The target was an ABM domain-containing protein from Streptococcus.

Target sequence: MKIINASFFIKADKREEFLADTLPLIRSSRAESGNISYQLYEAIDTPNQFVMVEEWQDQTAIDQHNSNPLLIQLLENLKMYSSAEPIIKVTEG

Starting antibody Fv, with heavy (H:) and light (L:) chains each numbered sequentially: VH: EVQLVQSGAEVKKPGESLKISCKGSRYFISLYWTAWVRQMPGKGLEWMGMIFALENDIRYSPSFQGQVTISADKSITTAYLQWSSLKASDTAMYYCARGLNLYSPIFLYWGQGTLVTVSS VL: DIVMTQTPLSSPVTLGQPASISCRSSQSLLAKKGDTMLSWLQQRPGQPPRLLIYKVSNRASGVPDRFSGSGAGTDFTLKISRVEAEDVGVYYCMQTVQEPFTFGGGTKVEIK

Modelled complex:
Amino acid sequence: MKIINASFFIKADKREEFLADTLPLIRSSRAESGNISYQLYEAIDTPNQFVMVEEWQDQTAIDQHNSNPLLIQLLENLKMYSSAEPIIKVTEG
Amino acid sequence: EVQLVQSGAEVKKPGESLKISCKGSRYFISLYWTAWVRQMPGKGLEWMGMIFALENDIRYSPSFQGQVTISADKSITTAYLQWSSLKASDTAMYYCARGLNLYSPIFLYWGQGTLVTVSS
Amino acid sequence: DIVMTQTPLSSPVTLGQPASISCRSSQSLLAKKGDTMLSWLQQRPGQPPRLLIYKVSNRASGVPDRFSGSGAGTDFTLKISRVEAEDVGVYYCMQTVQEPFTFGGGTKVEIK
């Protein structure tokens, strides 16, 4: 099992655009056969700081997810939405 | 839309140093492989190496290991290819290319190329 | 190193007729993760390479459906169902299963 924490630092005036990209992605990601969980959280004390917490069966599942068109779209738009570079951490669970 | 814009053509002499650039637009360079590809005049394509800046992961073809330096500056979304001492055999077109998606070695976006001419 | 061998070297084609380009690798392009890491590139005269096909048969965004890829293991084919004037150029196969990544020698498609 693999765990991914992807932290996003979003500009206040781009919050709605970021969420418009991520909500369909969440639904699509949960439908992927290798997905165990896929949840977006926001820091209670830091508005517009998000983390996507993901659990995947193995690296093959992650590689398939990296080809998801909605993820590709989010990552291509992300610089426009972001106040800082994202932080992506992958660990074994 | 994603674009890769390379630095302009260079005319150099053997022994001179050179650093050429590949500037990406509208994306975080650290999230993708950026590769360098050589095309010698009238010849095919050669993969020189690539960088995944998020992890400072730099890979070289054995043919180019020690011959060039690949680097990136995340603050300006720019990758570099650098020679400390050019040779006439370095005369070629050099392309940069960006991976399709996160950590993918499938190169979707290509720069316009930088022509390097090395002659005495 | 994986050697990529393309045939033919040159393919003169009448407009509207099919073209077929072969690529053979010296060893399997099947990655441990189950993907076959074979791409096809087009280089029009005076232009940079352009990705047409990845993972054997997937068309990149914006690539017309007259381009199709097939194959497995070590033997791959790019087909153009009806050649158009804009398809003139050199086509390369490329493997990215094993470093160093390597290209075929290229196939020149031209209108006769």

All structures and effects on binding described here were computed, not measured.

## Candidate 1: H:L102Q

Compared with the starting design, H:L102Q was predicted to bind far worse. H:L102, in CDR-H3, had rested against target N66 and L75, whereas the glutamine variant could not be placed reliably on the target. A polar amide was probably a poor partner for the hydrophobic side chain of target L75. The starting design remained the running best.

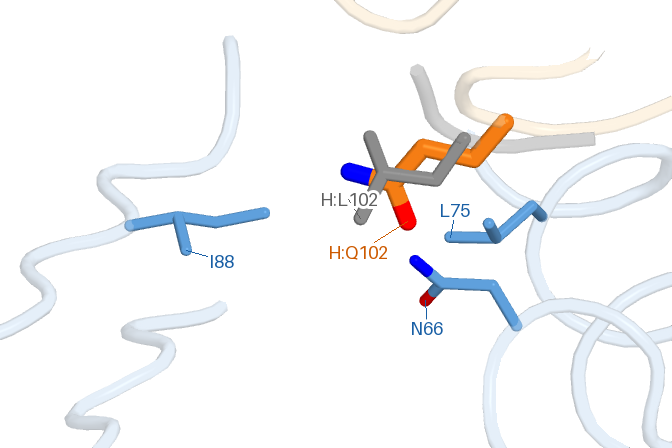
H:L102Q near target N66, L75 and I88, with the old side chain gray, the new one orange and target residues blue. Throughout, dashed lines are the polar contacts of just the one model drawn; some don't hold up in repeat predictions, and the text doesn't count them.

## Candidate 2: H:R26W+H:L102Q

When H:R26W+H:L102Q was introduced, the predicted verdict was severe impairment. H:R26, in CDR-H1, had only grazed target E76 and K79, and the variant had no dependable binding geometry. Because H:L102Q alone had caused a large decline, the effect of the tryptophan could not be judged. Neither substitution was kept.

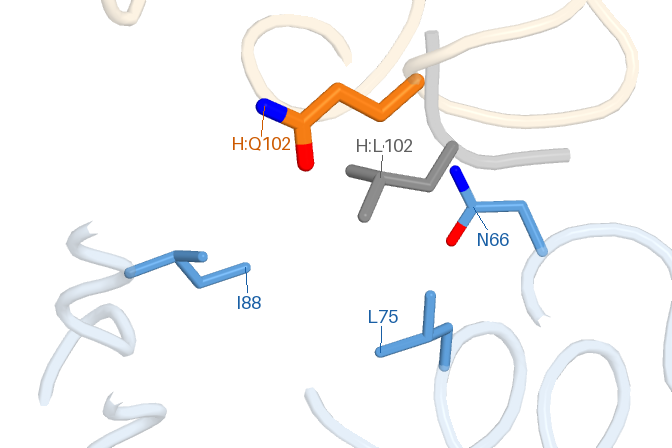
H:L102Q near target N66, L75 and I88, with the variant laid onto the earlier design's pose.

## Candidate 3: H:S30T

H:S30T was tried, and modelled binding dropped sharply. The hydroxyl of H:S30, in CDR-H1, had formed a hydrogen bond with target E85. Threonine retains a hydroxyl but adds a methyl group, which may have fitted less comfortably here. The complex was too uncertain to reveal the cause, and serine stayed.

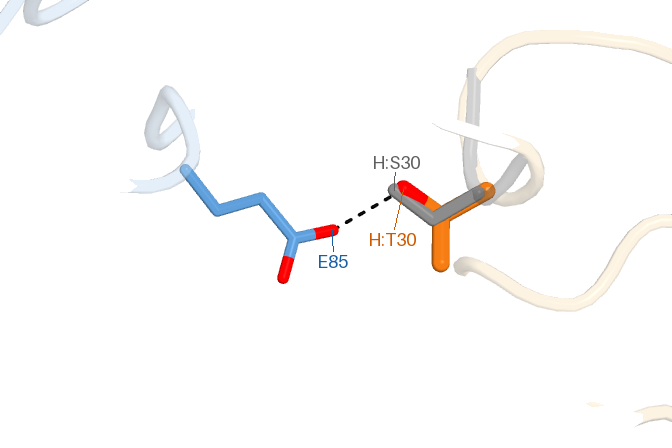
H:S30T beside target E85.

## Candidate 4: H:R26G+L:E99S

H:R26G+L:E99S gave essentially no change in predicted binding. Arginine and glycine alike made only marginal contact with target E76 and K79, and neither L:E99 nor L:S99, in CDR-L3, engaged the target consistently. Both charged side chains therefore seemed dispensable, but removing them offered no advantage and the running best stood.

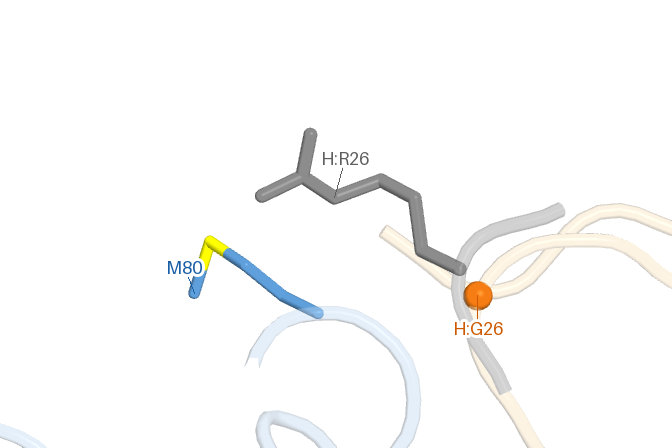
H:R26G shown with target M80.

## Candidate 5: H:N101F+L:K33Y

The binder was modified through H:N101F+L:K33Y, and its predicted affinity fell. H:N101, in CDR-H3, had hydrogen-bonded to the backbone of target N66 and lain against target I72. L:K33, in CDR-L1, had formed a salt bridge with target D63. With aromatic rings at both positions, no convincing complex emerged. Added bulk or lost polar interactions at either site could have been responsible, and the pair was set aside.

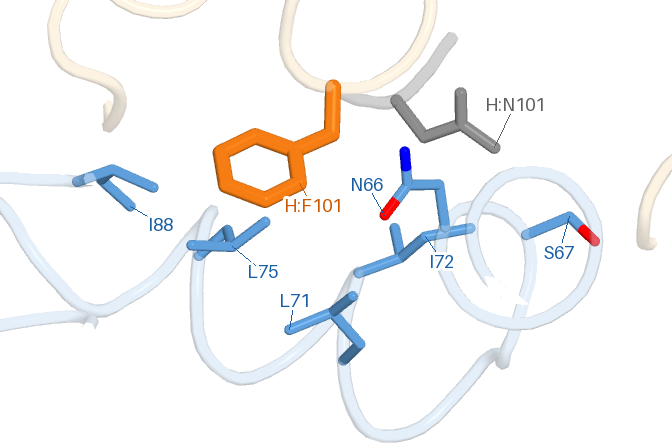
H:N101F among target N66, S67, L71, I72, L75 and I88.

## Candidate 6: H:Y103H+L:K33T

Carrying H:Y103H+L:K33T, the antibody was predicted to be a much stronger binder than the running best. L:T33 gave up the lysine's salt bridge with target D63, but settled against target Q64 and hydrogen-bonded to it through its own backbone. In CDR-H3, H:Y103 had lacked a regular partner, while H:H103 lightly brushed target N66.

The shorter threonine may have let CDR-L1 approach the target helix more closely, although the gain could not be assigned to either substitution alone. This candidate became the running best.

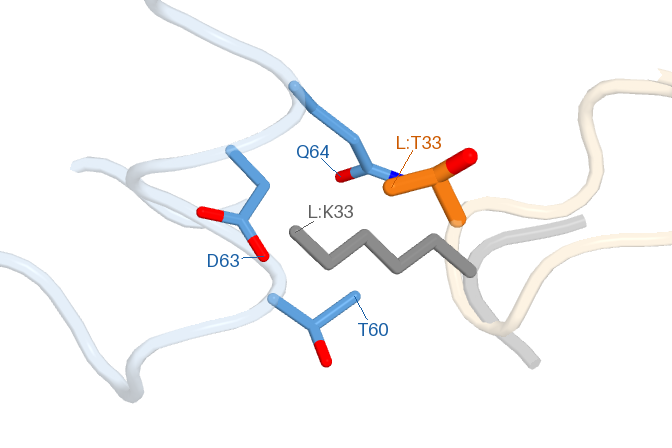
L:K33T near target T60, D63 and Q64, with the old binder laid onto the new pose.

## Candidate 7: H:Y32K+H:N101Y

Against the new running best, H:Y32K+H:N101Y was computed to be far worse. H:Y32, in CDR-H1, had hydrogen-bonded to the backbone of target L75, and H:N101 to that of target N66. The variant's position on the target was unresolved. Lysine may have brought an unwelcome charge near the target leucine, or the ring at H:101 may have crowded the helical surface. Both substitutions were discarded.

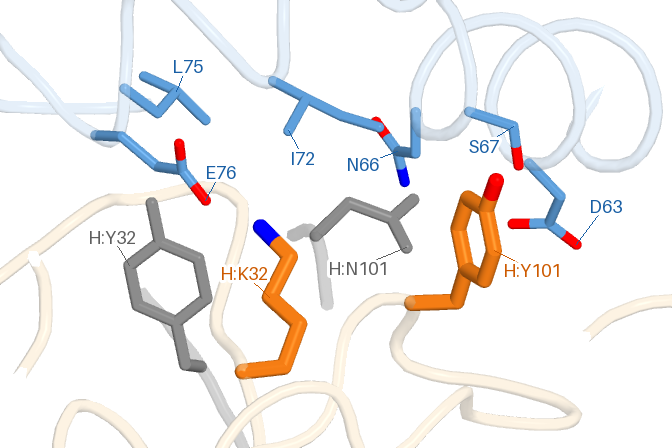
H:Y32K+H:N101Y with target D63, N66, S67, I72, L75 and E76, the variant laid onto the earlier design's pose.

## Candidate 8: H:Y27L

With H:Y27L introduced, the prediction was a large impairment. H:Y27, in CDR-H1, had scarcely reached target K79, yet the leucine variant yielded no trustworthy complex. So slight a contact did not explain the loss. The tyrosine, which was retained, may have supported the shape of its loop.

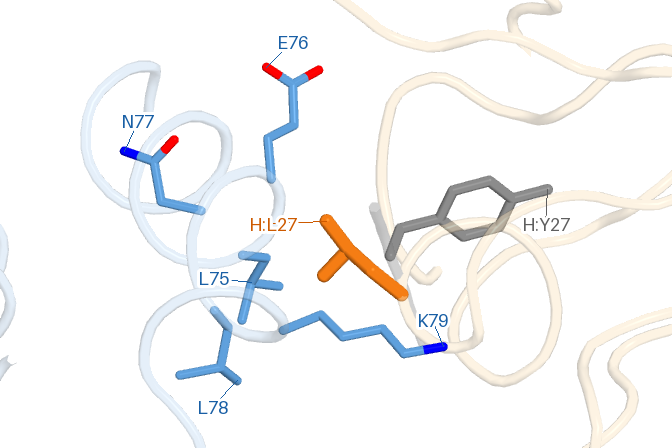
H:Y27L near target L75, E76, N77, L78 and K79, with the variant laid onto the earlier design's pose.

## Candidate 9: H:L100N

H:L100N was tried, and binding dropped steeply in the model. H:L100, in CDR-H3, had skimmed target I72 and E76; with asparagine, no clear binding mode was found. Since the two residues are broadly similar in size, the likelier cause was a loss of hydrophobic character near target I72 or within the loop. Leucine stayed.

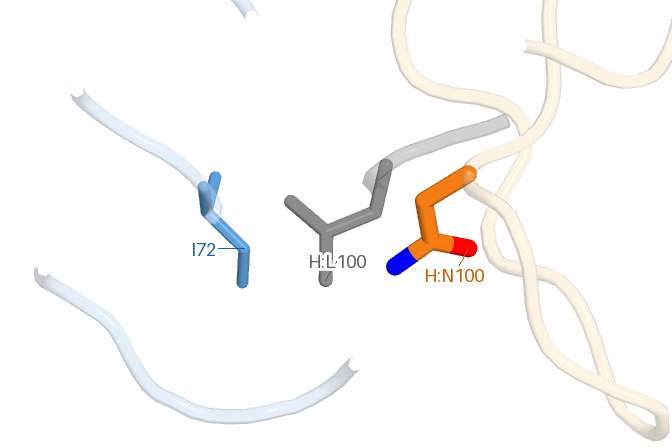
H:L100N beside target I72.

## Candidate 10: H:F28H

H:F28H made a far worse predicted binder. H:F28, in CDR-H1, had spread across target L78, K79, S82, E85 and P86, where a helix gives way to a loop. The histidine variant could not be positioned with confidence. Its smaller, more polar ring probably matched the leucine, proline and aliphatic side-chain stems of this patch less well. Phenylalanine was kept.

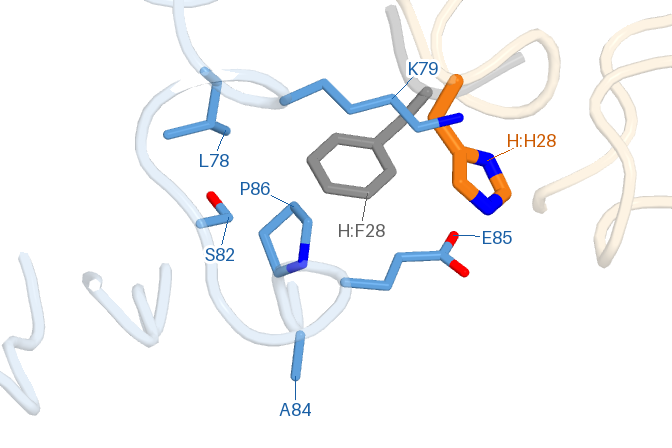
H:F28H among target L78, K79, S82, A84, E85 and P86, with the variant laid onto the earlier design's pose.

## Candidate 11: H:N101G

The binder was altered through H:N101G, and its computed affinity rose greatly. Asparagine had hydrogen-bonded to the backbone of target N66 and pressed against target N66 and I72. Glycine kept only a faint contact with the latter, so the direct contacts did not account for the gain.

Removing the side chain may have relieved crowding or allowed a more favorable turn in CDR-H3. That reading also fitted the declines with phenylalanine and tyrosine here, though neither was tested alone. H:N101G joined the running best.

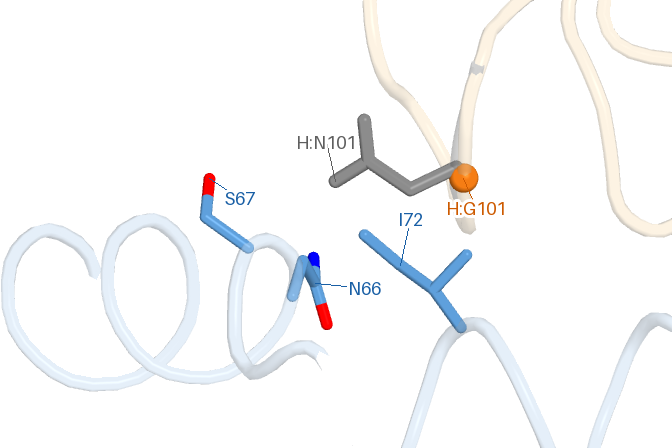
H:N101G near target N66, S67 and I72.

## Candidate 12: H:R98S

Carrying H:R98S, the antibody was expected to bind much more weakly than the running best. H:R98, at the base of CDR-H3, had formed a salt bridge with target E76. The variant gave no reliable bound arrangement, plausibly because a short, neutral serine could neither reach the carboxylate nor balance its charge. Arginine was retained.

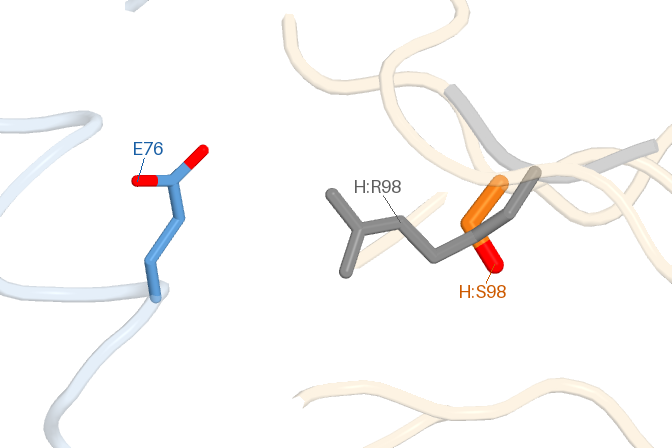
H:R98S beside target E76.

## Candidate 13: H:L102I+H:S104I

Relative to the running best, H:L102I+H:S104I was predicted to bind better. H:I102 preserved the leucine's packing against target N66 and L75, and its backbone gained a hydrogen bond to that asparagine. Further along CDR-H3, H:S104 had made no persistent contact, whereas H:I104 also leaned against target N66.

Unlike the earlier glutamine, isoleucine kept H:102 hydrophobic, which probably suited target L75. Either substitution could have supplied the gain, and both were carried forward.

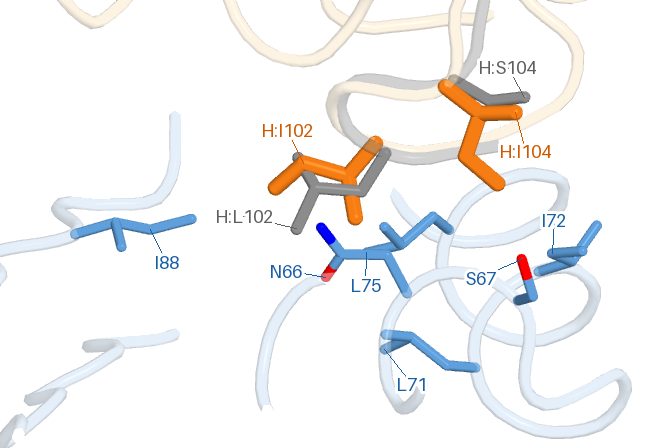
H:L102I+H:S104I among target N66, S67, L71, I72, L75 and I88.

## Candidate 14: L:K32L

When L:K32L was introduced, predicted binding was about unchanged. This CDR-L1 position only grazed target T60 with either side chain, suggesting that it was too peripheral for its charge to matter much. H:I104 picked up contacts with target S67 and I72, but without an overall benefit, and the substitution was not adopted.

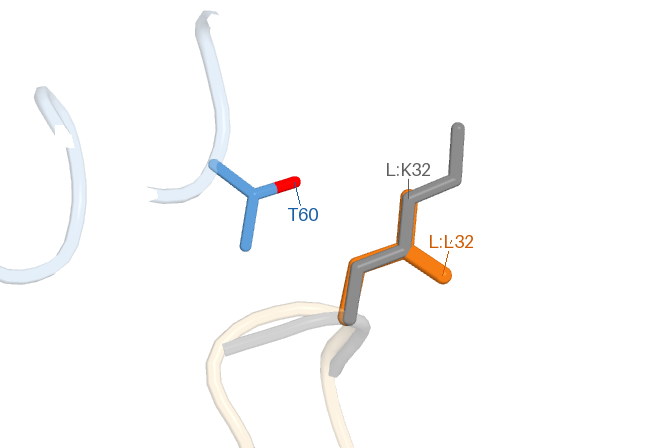
L:K32L beside target T60.

## Candidate 15: H:R26K+H:R98S

H:R26K+H:R98S was tried, and modelled binding dropped heavily. Lysine preserved the glancing contacts of H:R26, but H:S98 lost the salt bridge to target E76, and the antibody shifted. H:L100 now met target L75, and H:H103 reached target Q59 and D63. In exchange, H:L31, H:Y32 and H:L54 lost their respective contacts with target P86, L75 and I88. H:R98S was the likely cause, given its earlier effect alone. The running best stood.

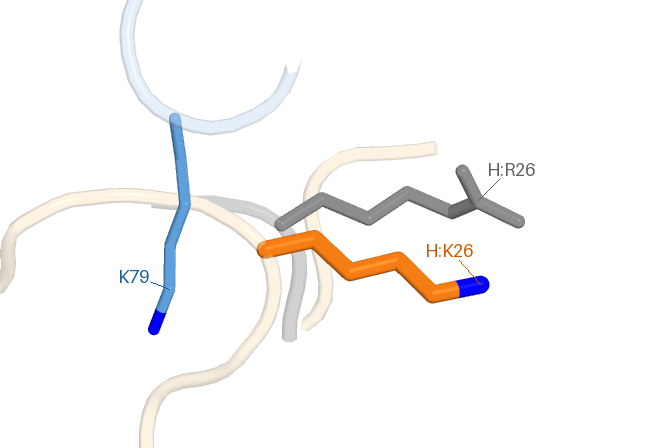
H:R26K beside target K79.

## Candidate 16: H:S30T+H:Y32F

H:S30T+H:Y32F gave a worse binder by prediction. H:T30 still hydrogen-bonded to target E85, while H:F32, lacking a hydroxyl, lay against target L75 without bonding to its backbone. Framework residue H:K74 gained a salt bridge with target E85, but H:F28 parted from target A84 and H:L31 from target P86. The missing hydroxyl may have mattered, although H:S30T had already been unfavorable alone. Neither substitution was kept.

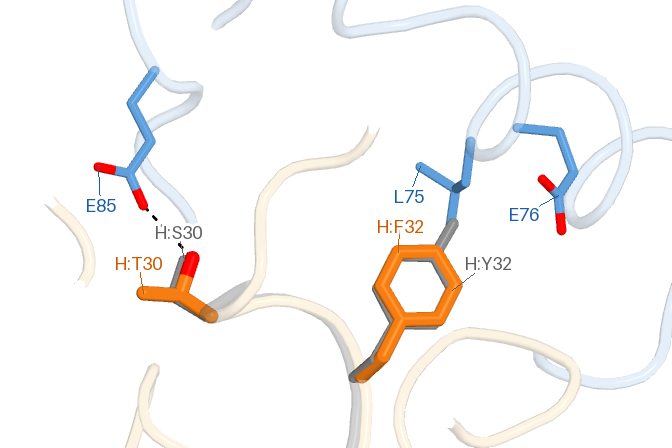
H:S30T+H:Y32F near target L75, E76 and E85.

## The resulting design

The best design overall was candidate 13, which carried H:N101G+H:L102I+H:Y103H+H:S104I+L:K33T. It was predicted to bind far better than the starting design, with a confidently modelled interface.

Final sequence: VH: EVQLVQSGAEVKKPGESLKISCKGSRYFISLYWTAWVRQMPGKGLEWMGMIFALENDIRYSPSFQGQVTISADKSITTAYLQWSSLKASDTAMYYCARGLGIHIPIFLYWGQGTLVTVSS VL: DIVMTQTPLSSPVTLGQPASISCRSSQSLLAKTGDTMLSWLQQRPGQPPRLLIYKVSNRASGVPDRFSGSGAGTDFTLKISRVEAEDVGVYYCMQTVQEPFTFGGGTKVEIK

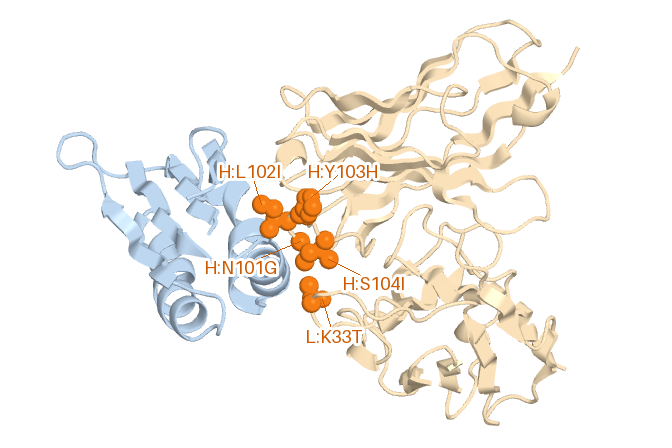
The whole final complex, with the target pale blue, the binder pale orange and side chains that differ from the start as orange spheres.

In CDR-H1, the predictions favored a nonpolar aromatic ring at H:28 against the target patch from L78 to P86, serine at H:30 for target E85, and probably tyrosine at H:32 for the backbone of target L75. In CDR-H3, they favored arginine at H:98 opposite target E76, hydrophobic residues at H:100 and H:102 against target I72 and L75, and glycine between them. Isoleucines at H:102 and H:104, both contacting target N66, were supported only as a pair. The same held for H:H103 with L:T33, the threonine lying against target D63 and Q64.

Positions that were never varied completed the interface. H:L31 and H:L54 covered target P86 and I88, while H:T77, H:Y109 and L:K55 hydrogen-bonded to target K79, E76 and S67, respectively.

The predictions argued against polar replacements at H:28, H:100 and H:102, against losing H:R98 or H:Y27, against threonine at H:30 and, less certainly, against bulky rings at H:101. Overall, they favored a binder that covered the target's exposed hydrophobic residues, paired with its E76 and left CDR-H3 room to fit along the helical surface.